A glycine sits in the middle of a short, exposed loop on this target, and with no side chain of its own it leaves a bare patch of backbone that a binder can approach closely. Methionine, threonine, lysine and phenylalanine surround it in the loop, and neighboring strands add a mix of greasy and polar side chains. The target is a T9SS type A sorting domain-containing protein from Chryseobacterium scophthalmum, possibly just one domain of it.

The target sequence: MILYNNPNNGNFSLKGNILEKETCTIKLYDMTGKFIHSQTLEKNKSQNIYLKEKLIRGTYMVQVNDSKNNNLANIKMIVKN

The starting binder, an antibody Fv made of heavy and light variable domains: VH: QVQLVQSGAEVKKPGSSVKVSCKAFGGTLNISFISWVRQAPGQGLEWMGRINLVDGEANYAQKFQGRVTLIADKSTNTAYMELSSLRSEDTAVYYCAGLILSEKGIEKAIWGQGTMVTVSS VL: DIQMTQSPSSLSASVGDRVTITCRASQGISKYLAWYQQKPEKAPKSLIYAASRLQSGVPSRFSGSGSGTDFTLTISSLQPEDFATYYCQQNNGLPLTFGGGTKVEIK

Predicted complex (target, then binder):
Amino acid sequence: MILYNNPNNGNFSLKGNILEKETCTIKLYDMTGKFIHSQTLEKNKSQNIYLKEKLIRGTYMVQVNDSKNNNLANIKMIVKN
Amino acid sequence: QVQLVQSGAEVKKPGSSVKVSCKAFGGTLNISFISWVRQAPGQGLEWMGRINLVDGEANYAQKFQGRVTLIADKSTNTAYMELSSLRSEDTAVYYCAGLILSEKGIEKAIWGQGTMVTVSS
Amino acid sequence: DIQMTQSPSSLSASVGDRVTITCRASQGISKYLAWYQQKPEKAPKSLIYAASRLQSGVPSRFSGSGSGTDFTLTISSLQPEDFATYYCQQNNGLPLTFGGGTKVEIK
Repeated sequence: MILYNNPNNGNFSLKGNILEKETCTIKLYDMTGKFIHSQTLEKNKSQNIYLKEKLIRGTYMVQVNDSKNNNLANIKMIVKN
Repeated sequence: QVQLVQSGAEVKKPGSSVKVSCKAFGGTLNISFISWVRQAPGQGLEWMGRINLVDGEANYAQKFQGRVTLIADKSTNTAYMELSSLRSEDTAVYYCAGLILSEKGIEKAIWGQGTMVTVSS
Repeated sequence: DIQMTQSPSSLSASVGDRVTITCRASQGISKYLAWYQQKPEKAPKSLIYAASRLQSGVPSRFSGSGSGTDFTLTISSLQPEDFATYYCQQNNGLPLTFGGGTKVEIK
């Protein structure tokens, strides 16, 4: 599972074979553990994630789960303006 | 069904250091943080610090700043807490707690079995 | 630091009693509060998160309420397995402070 671009400006993409085969969910948290965003990903080779709110510069955690809520990945994401 | 297993009990002399391990086993692992909490005999729970397993950054309670070091080793799924300059009042059971996040904050803490550290002259 | 004041520090009760434990934060913590149960010589166990949300597998006689600074854990009909020490913990800001605990004892 790959997150790109990293660093980014709050817009990013996910790529991985499992994303073609299953409905997955992402959850975005800041480094203090505060929840920011959740999104269900439709079956597709890659996914573009666009957030309504601008993220401040910093480090974030992207948690990717499958349809049974099993954790597939925890990815460090760096946001720069 | 994630389990946290801690290293065994230790007896230490004042002025020495102790390093407690906390290893994660089993299941789907969605733990983002490991908190370290201690409990002196007959006393309440005292939060010492936590480590972010995604970036390795740690935060400490002011009381322990400078004496405690938290480390995470992703290759072995093991977190460590090292406490230096031990005193008799550091005698306690030390717990690791794995924190699971949700949209509503910390949803669950998964606790290790605890490690008794006795500091005696 | 956010201080958590828990009361009472201990109480005696009988099976079937309604038990109420309170927790007060020194500043607003919204709903970022957890309740734990600890039996002697055992690790704590998660009961409630987000002030009022029951953990999976926890009996429905446990409930939590509150927001801001004042929080309550209630056991509607105390059972023999509920004799334990209960702790609140805020997770609104670092350090993640605990209340002093409430020991629930057999009368």

Every structure and binding outcome here is a prediction, with no measured affinity behind it. Numbering runs sequentially along each chain, not by an antibody scheme.

In the starting model, heavy-chain Phe33 and Leu101 both lie against that glycine, the target's Gly33, and heavy-chain Val54 rests on the target's Met61 and Lys76. Light-chain Asn92 hydrogen-bonds to the target's Lys34. This design is the current lead until a mutant outperforms it.

When heavy-chain asparagine 30 to tyrosine and light-chain tyrosine 32 to alanine are introduced, predicted binding declines. Heavy-chain Asn30, in CDR-H1, lies against the target's Asn71, while light-chain Tyr32, in CDR-L1, has no stable contact. The mutant cannot be placed on the target with confidence, so either the added ring or the missing one could be responsible.

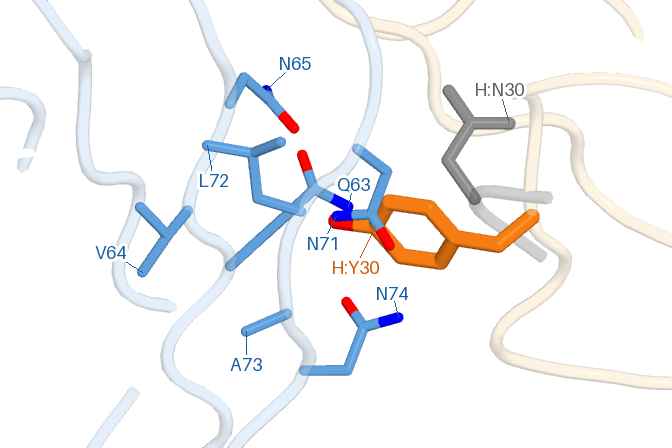
Heavy-chain asparagine 30 to tyrosine, overlaid on the earlier pose, with the old side chain gray, the new one orange and target residues including Gln63, Asn71 and Asn74 blue. The close-ups each come from a single predicted structure, whose polar contacts are dashed; only those that persist from model to model count as bonds in the text.

Heavy-chain glutamate 103 to tyrosine has a cost for predicted complex formation. The glutamate, in CDR-H3, sits against the target's Phe35. An aromatic partner for that ring sounds reasonable, but the modelled pose becomes uncertain, suggesting that this spot suits glutamate's shape or charge better.

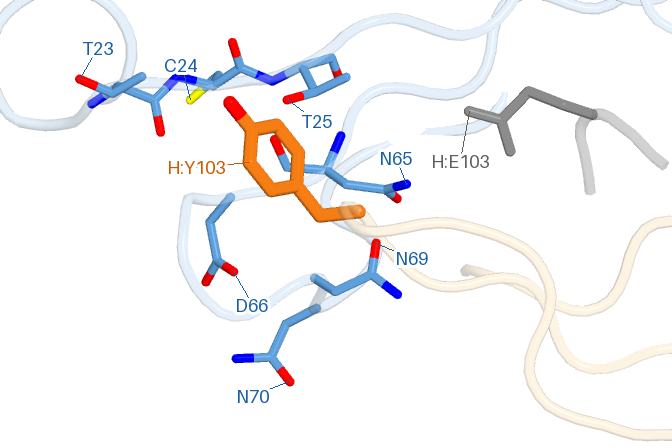
Heavy-chain glutamate 103 to tyrosine, overlaid on the earlier pose, with the target's Thr23, Thr25, Asn65 and Asp66.

Light-chain tyrosine 32 to leucine is predicted to disfavor binding. The tyrosine has no lasting hold on the target, yet the leucine mutant has no dependable pose. The contacts do not explain the loss.

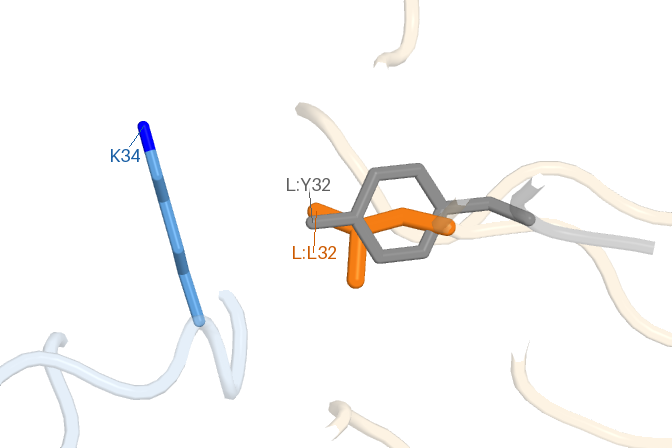
Light-chain tyrosine 32 to leucine, with the target's Lys34.

The mutant carrying heavy-chain arginine 50 to glutamine and glutamate 103 to phenylalanine is expected to bind less tightly than the current lead. Heavy-chain Arg50, in CDR-H2, touches the target's Thr32 and hydrogen-bonds to its backbone, which a shorter glutamine may struggle to reach. Position 103 again receives a ring in place of an acid. With the pose unresolved, the two effects cannot be separated.

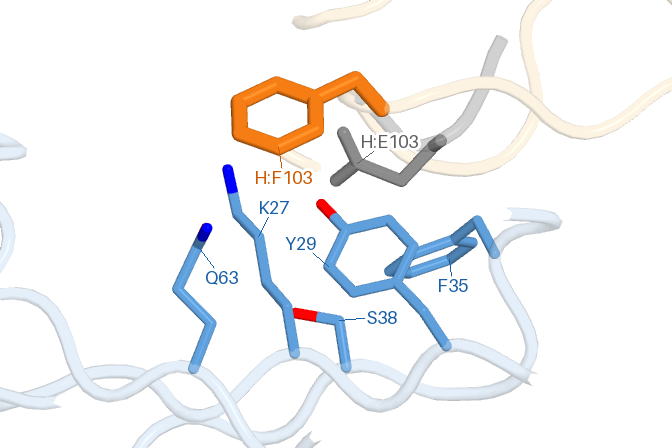
Heavy-chain glutamate 103 to phenylalanine, with the target's Lys27, Tyr29 and Phe35.

For this binder, heavy-chain serine 32 to asparagine with valine 54 to leucine hinders predicted binding. The serine only grazes the target's Met61 and Gln63, and the valine, in CDR-H2, covers its Met61 and Lys76. Both replacements add bulk over the same stretch of surface, but the model settles on no clear arrangement that could show whether either crowds it.

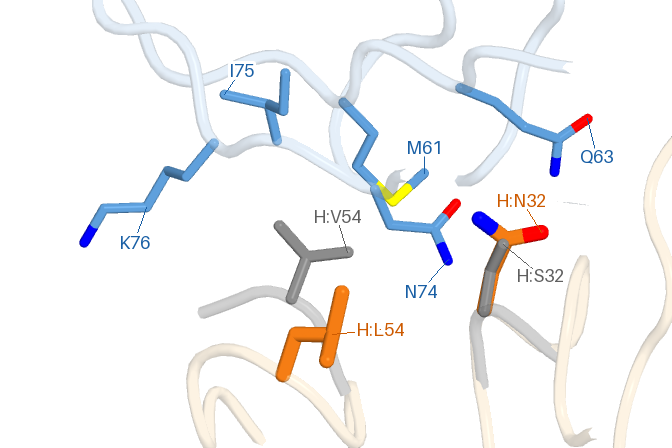
Heavy-chain valine 54 to leucine and serine 32 to asparagine, overlaid on the earlier pose, with the target's Met61, Gln63 and Lys76.

With heavy-chain phenylalanine 33 to tyrosine and glutamate 103 to histidine in place, computed binding drops. The phenylalanine, in CDR-H1, lies against the target's Gly33 and Met61, where an extra hydroxyl might lack room or a partner. Histidine meanwhile removes the negative charge beside the target's Phe35. The pose is too uncertain to blame one mutation.

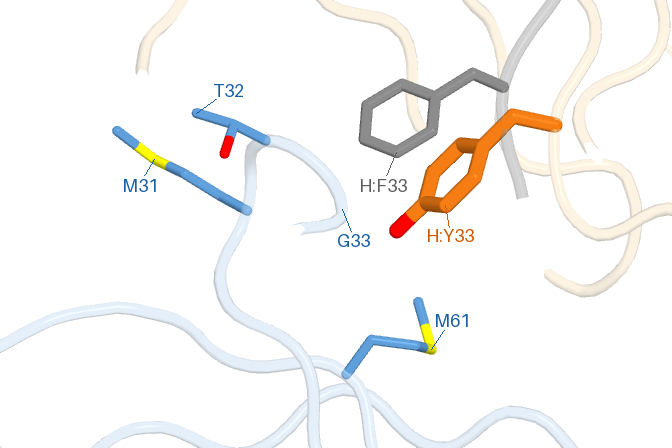
Heavy-chain phenylalanine 33 to tyrosine, with the target's Met31, Thr32, Gly33 and Met61.

Pairing heavy-chain aspartate 55 to methionine with leucine 101 to glutamine brings a loss in predicted binding. The aspartate touches the target's Met31, and the leucine, in CDR-H3, nestles against its Tyr29 and Gly33. A polar amide may be a poor substitute for leucine beside an aromatic ring, though without a reliable pose the methionine is also a suspect.

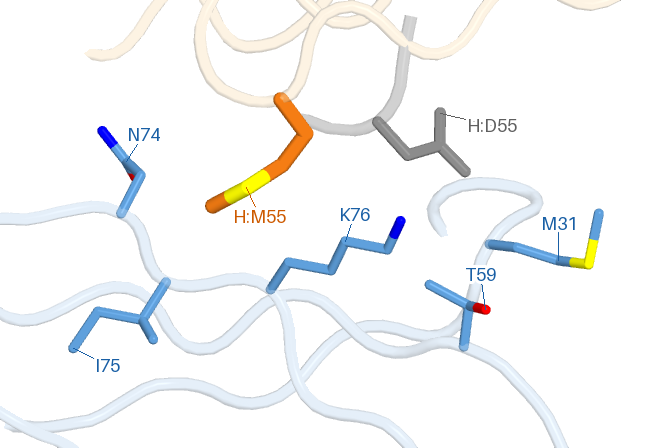
Heavy-chain aspartate 55 to methionine, with the target's Met31, Thr59 and Lys76.

Heavy-chain phenylalanine 33 to leucine together with light-chain tyrosine 32 to glutamate has a roughly neutral influence on predicted binding. Where the phenylalanine pressed on the target's Gly33 and Met61, the leucine merely brushes the loop from Met31 to Gly33. The glutamate finds no stable partner, and light-chain Asn92 loses its backbone hydrogen bond to the target's Lys34. Why this thinner interface holds up is unclear, and the current lead stays.

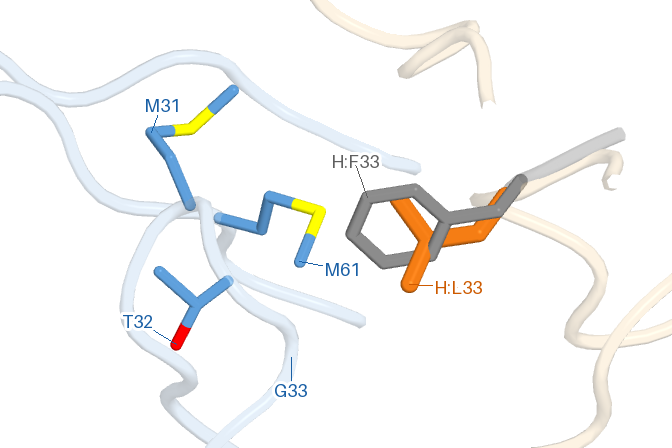
Heavy-chain phenylalanine 33 to leucine, with the target's Met31, Thr32, Gly33 and Met61.

The light-chain proline 95 to isoleucine mutant is predicted to bind far more tightly than the current lead. Neither residue at this CDR-L3 position keeps contact with the target, but the surroundings change. Light-chain Leu94 now meets the target's Met31 and Thr32, and light-chain Tyr32 settles against its Lys34. Heavy-chain Arg50 leaves the target's Thr32 and bonds to the backbone of Met31, while heavy-chain Asp55 lets go of that methionine.

Proline restricts the backbone, so replacing it plausibly lets CDR-L3 present its leucine to the target's loop. This mutant becomes the current lead.

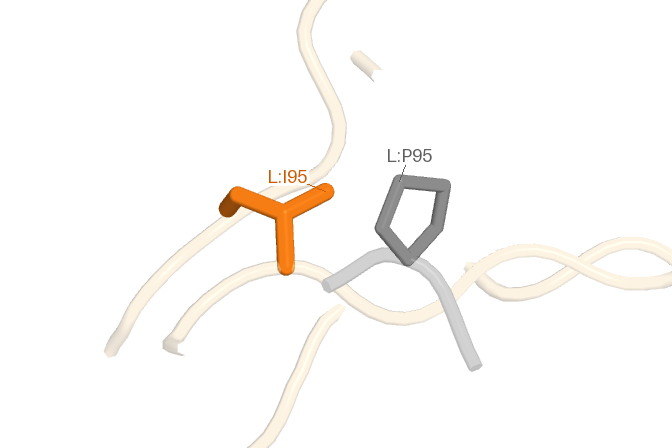
Light-chain proline 95 to isoleucine, with no target residue near enough to draw.

Heavy-chain phenylalanine 33 to leucine combined with arginine 50 to phenylalanine severely hinders predicted binding. In the current lead, the ring at position 33 spans the target's Thr32, Gly33 and Met61, and the arginine bonds to its Met31 backbone. A phenylalanine side chain cannot make that bond, and no convincing pose emerges. Leucine at 33 was tolerated earlier, which casts suspicion on losing the arginine, although the background and partner mutation both differ.

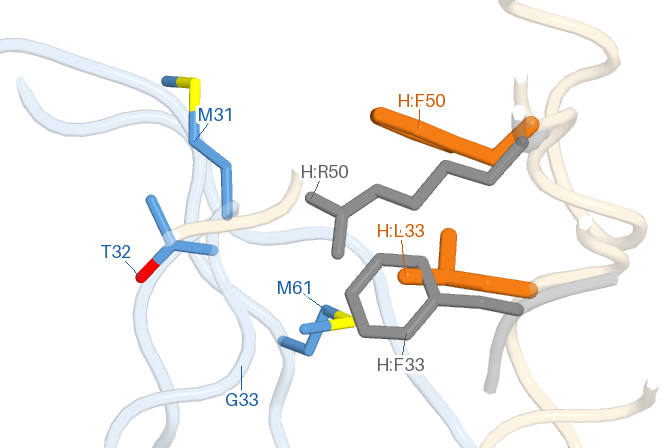
Heavy-chain phenylalanine 33 to leucine and arginine 50 to phenylalanine, overlaid on the earlier pose, with the target's Met31, Thr32, Gly33 and Met61.

When heavy-chain valine 54 to threonine and serine 102 to threonine enter the current lead, predicted binding falls sharply. The valine now lies on the target's Met61, Ile75 and Lys76, and threonine would put a hydroxyl on this largely greasy patch. The serine only skims the target's Tyr29 and Phe35, but a branched replacement might disturb CDR-H3. The model finds no trustworthy pose to decide between these readings.

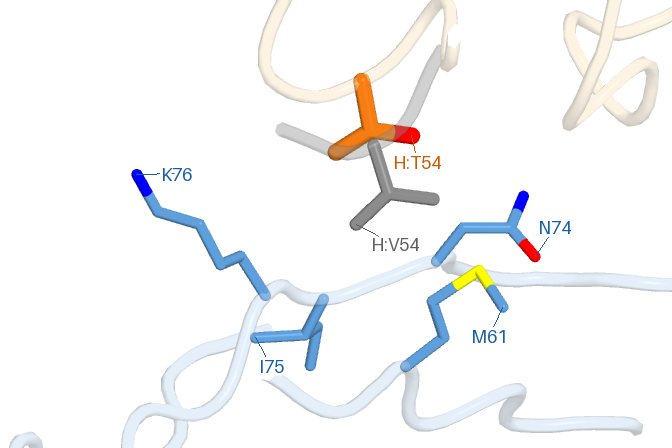
Heavy-chain valine 54 to threonine, overlaid on the earlier pose, with the target's Met61, Asn74, Ile75 and Lys76.

Heavy-chain glutamate 103 to aspartate with glycine 105 to threonine means a large loss for predicted complex formation. Aspartate keeps the charge but has less reach toward the target's Phe35. Threonine adds a side chain where the binder's glycine just grazes the target's Gly33, and it also limits how the loop can bend. Either could explain why the pose becomes uncertain.

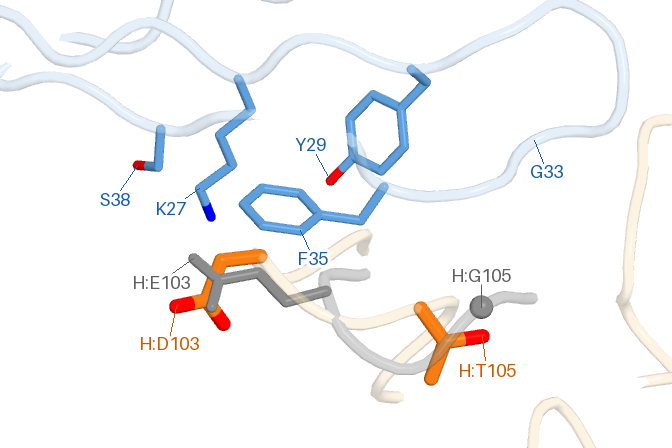
Heavy-chain glutamate 103 to aspartate and glycine 105 to threonine, with the target's Tyr29, Gly33 and Phe35.

Heavy-chain leucine 99 to alanine strongly disfavors binding in the prediction. Neither side chain holds on to the target, yet heavy-chain Arg50 loses its bond to the target's Met31 backbone, and light-chain Asn92 loses its backbone bond to the target's Lys34. The effect seems indirect, perhaps through altered packing at the base of CDR-H3 in this design.

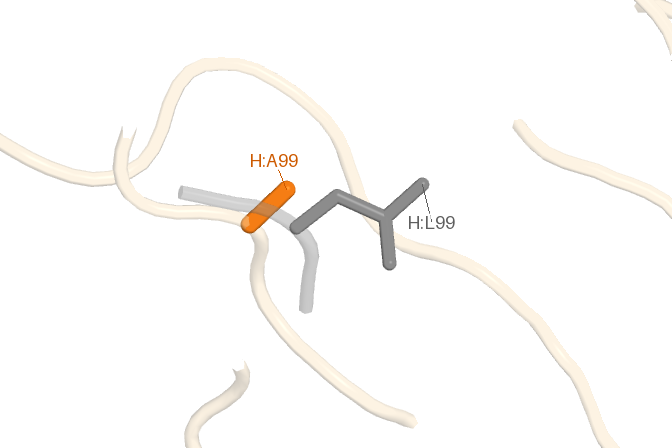
Heavy-chain leucine 99 to alanine, with no target residue in drawing range.

The mutant with heavy-chain phenylalanine 33 to glutamate and leucine 101 to glutamate is expected to bind much less tightly than the current lead. The original residues both cover the target's Gly33, with the phenylalanine extending to its Thr32 and Met61 and the leucine to its Tyr29. The mutant has no credible pose. Burying acids here would probably strip them of water without supplying a compensating charge.

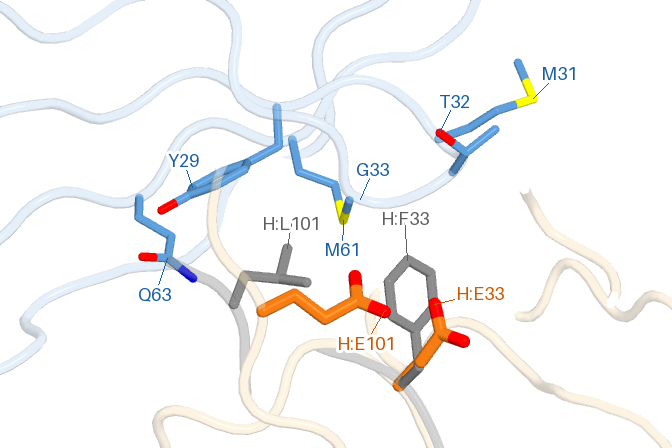
Heavy-chain leucine 101 to glutamate and phenylalanine 33 to glutamate, overlaid on the earlier pose, with the target's Tyr29, Gly33 and Met61.

Heavy-chain valine 54 to leucine with lysine 104 to tyrosine helps predicted binding. The leucine keeps valine's contacts with the target's Met61, Ile75 and Lys76 and extends to Asn74. Position 104 stays clear of the target before and after. Heavy-chain Asn30 gains a hydrogen bond to the target's Asn74, and heavy-chain Arg50 regains one to its Thr32 backbone.

Fuller coverage by leucine is an appealing explanation, but the same mutation appeared in an earlier losing pair, so it may depend on context, and the tyrosine may contribute. Both mutations join the current lead.

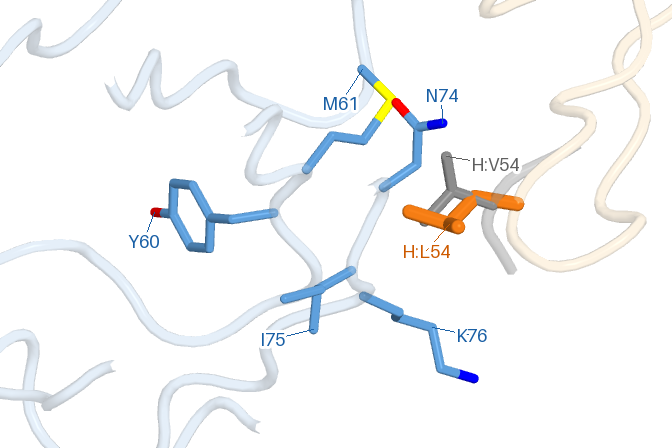
Heavy-chain valine 54 to leucine, with the target's Met61, Asn74, Ile75 and Lys76.

When heavy-chain leucine 99 to alanine and lysine 108 to tyrosine are introduced, predicted binding improves. Neither position makes steady contact with the target in either form. Heavy-chain Ile106 comes to rest on the target's Gly33, while heavy-chain Arg50 gives up its bond to the Thr32 backbone.

The alanine was very costly alone in an earlier design. The tyrosine may make up for the missing bulk and reshape CDR-H3, or the intervening mutations at 54 and 104 may have changed what the loop tolerates. The pair is carried into the current lead.

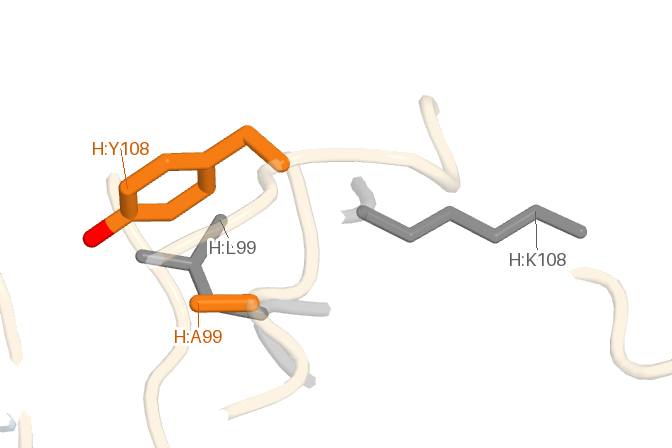
Heavy-chain leucine 99 to alanine and lysine 108 to tyrosine, with no target residue close enough to show.

Heavy-chain leucine 54 to alanine with serine 102 to proline brings a steep loss in computed binding. The alanine still touches the target's Met61 but no longer reaches Asn74, Ile75 or Lys76. The proline, like the serine, only brushes the target's Tyr29 and Phe35. Heavy-chain Thr28 picks up the target's Asn70, and light-chain Asn92 loses its backbone bond to the target's Lys34. The uncovered patch is a likely cause, though proline may also strain CDR-H3.

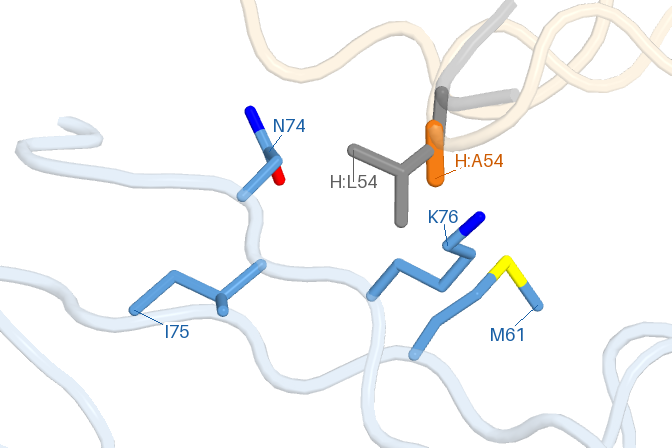
Heavy-chain leucine 54 to alanine, with the target's Met61, Asn74, Ile75 and Lys76.

The best design overall carries light-chain proline 95 to isoleucine, along with heavy-chain valine 54 to leucine, leucine 99 to alanine, lysine 104 to tyrosine and lysine 108 to tyrosine. It is predicted to bind far better than the starting design, with a confidently modelled interface.

Its sequence: VH: QVQLVQSGAEVKKPGSSVKVSCKAFGGTLNISFISWVRQAPGQGLEWMGRINLLDGEANYAQKFQGRVTLIADKSTNTAYMELSSLRSEDTAVYYCAGAILSEYGIEYAIWGQGTMVTVSS VL: DIQMTQSPSSLSASVGDRVTITCRASQGISKYLAWYQQKPEKAPKSLIYAASRLQSGVPSRFSGSGSGTDFTLTISSLQPEDFATYYCQQNNGLILTFGGGTKVEIK

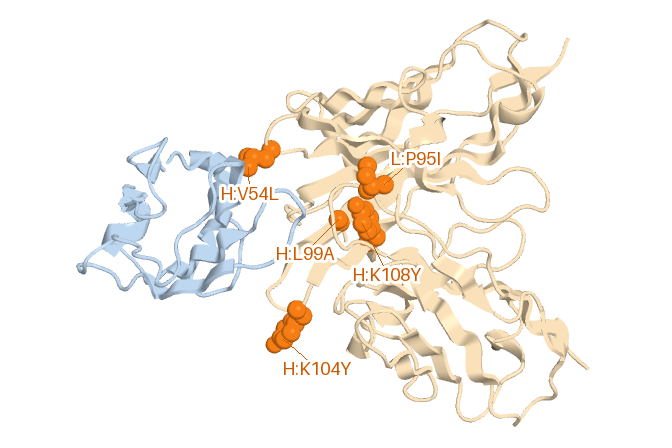
The whole final complex, with the target pale blue, the binder pale orange and the side chains that differ from the start as orange spheres.

The predictions favor a binder that covers the target's Gly33 with nonpolar side chains, here heavy-chain Phe33, Leu101 and Ile106. They also favor an aliphatic residue at heavy-chain 54 large enough to stretch from the target's Met61 to Lys76. The light chain completes the grip on the loop, with Leu94 on the target's Thr32 and Tyr32 against its Lys34.

Around that core, the favored design supplies polar partners. Heavy-chain Arg50 bonds to the target's Met31 backbone, heavy-chain Asn30 and Ser32 to its Gln63, and light-chain Asn92 to its Lys34. Heavy-chain Glu103 stays beside the target's Phe35, where no mutant with a replacement does as well.

The predictions argue against polar or charged residues at heavy-chain 33 and 101, a small or polar one at 54, and giving up the arginine at 50, though that evidence comes from paired mutations. They also reward attention to residues that stay off the target, especially isoleucine in place of proline at light-chain 95, which appears to work by positioning the neighbors that do touch it.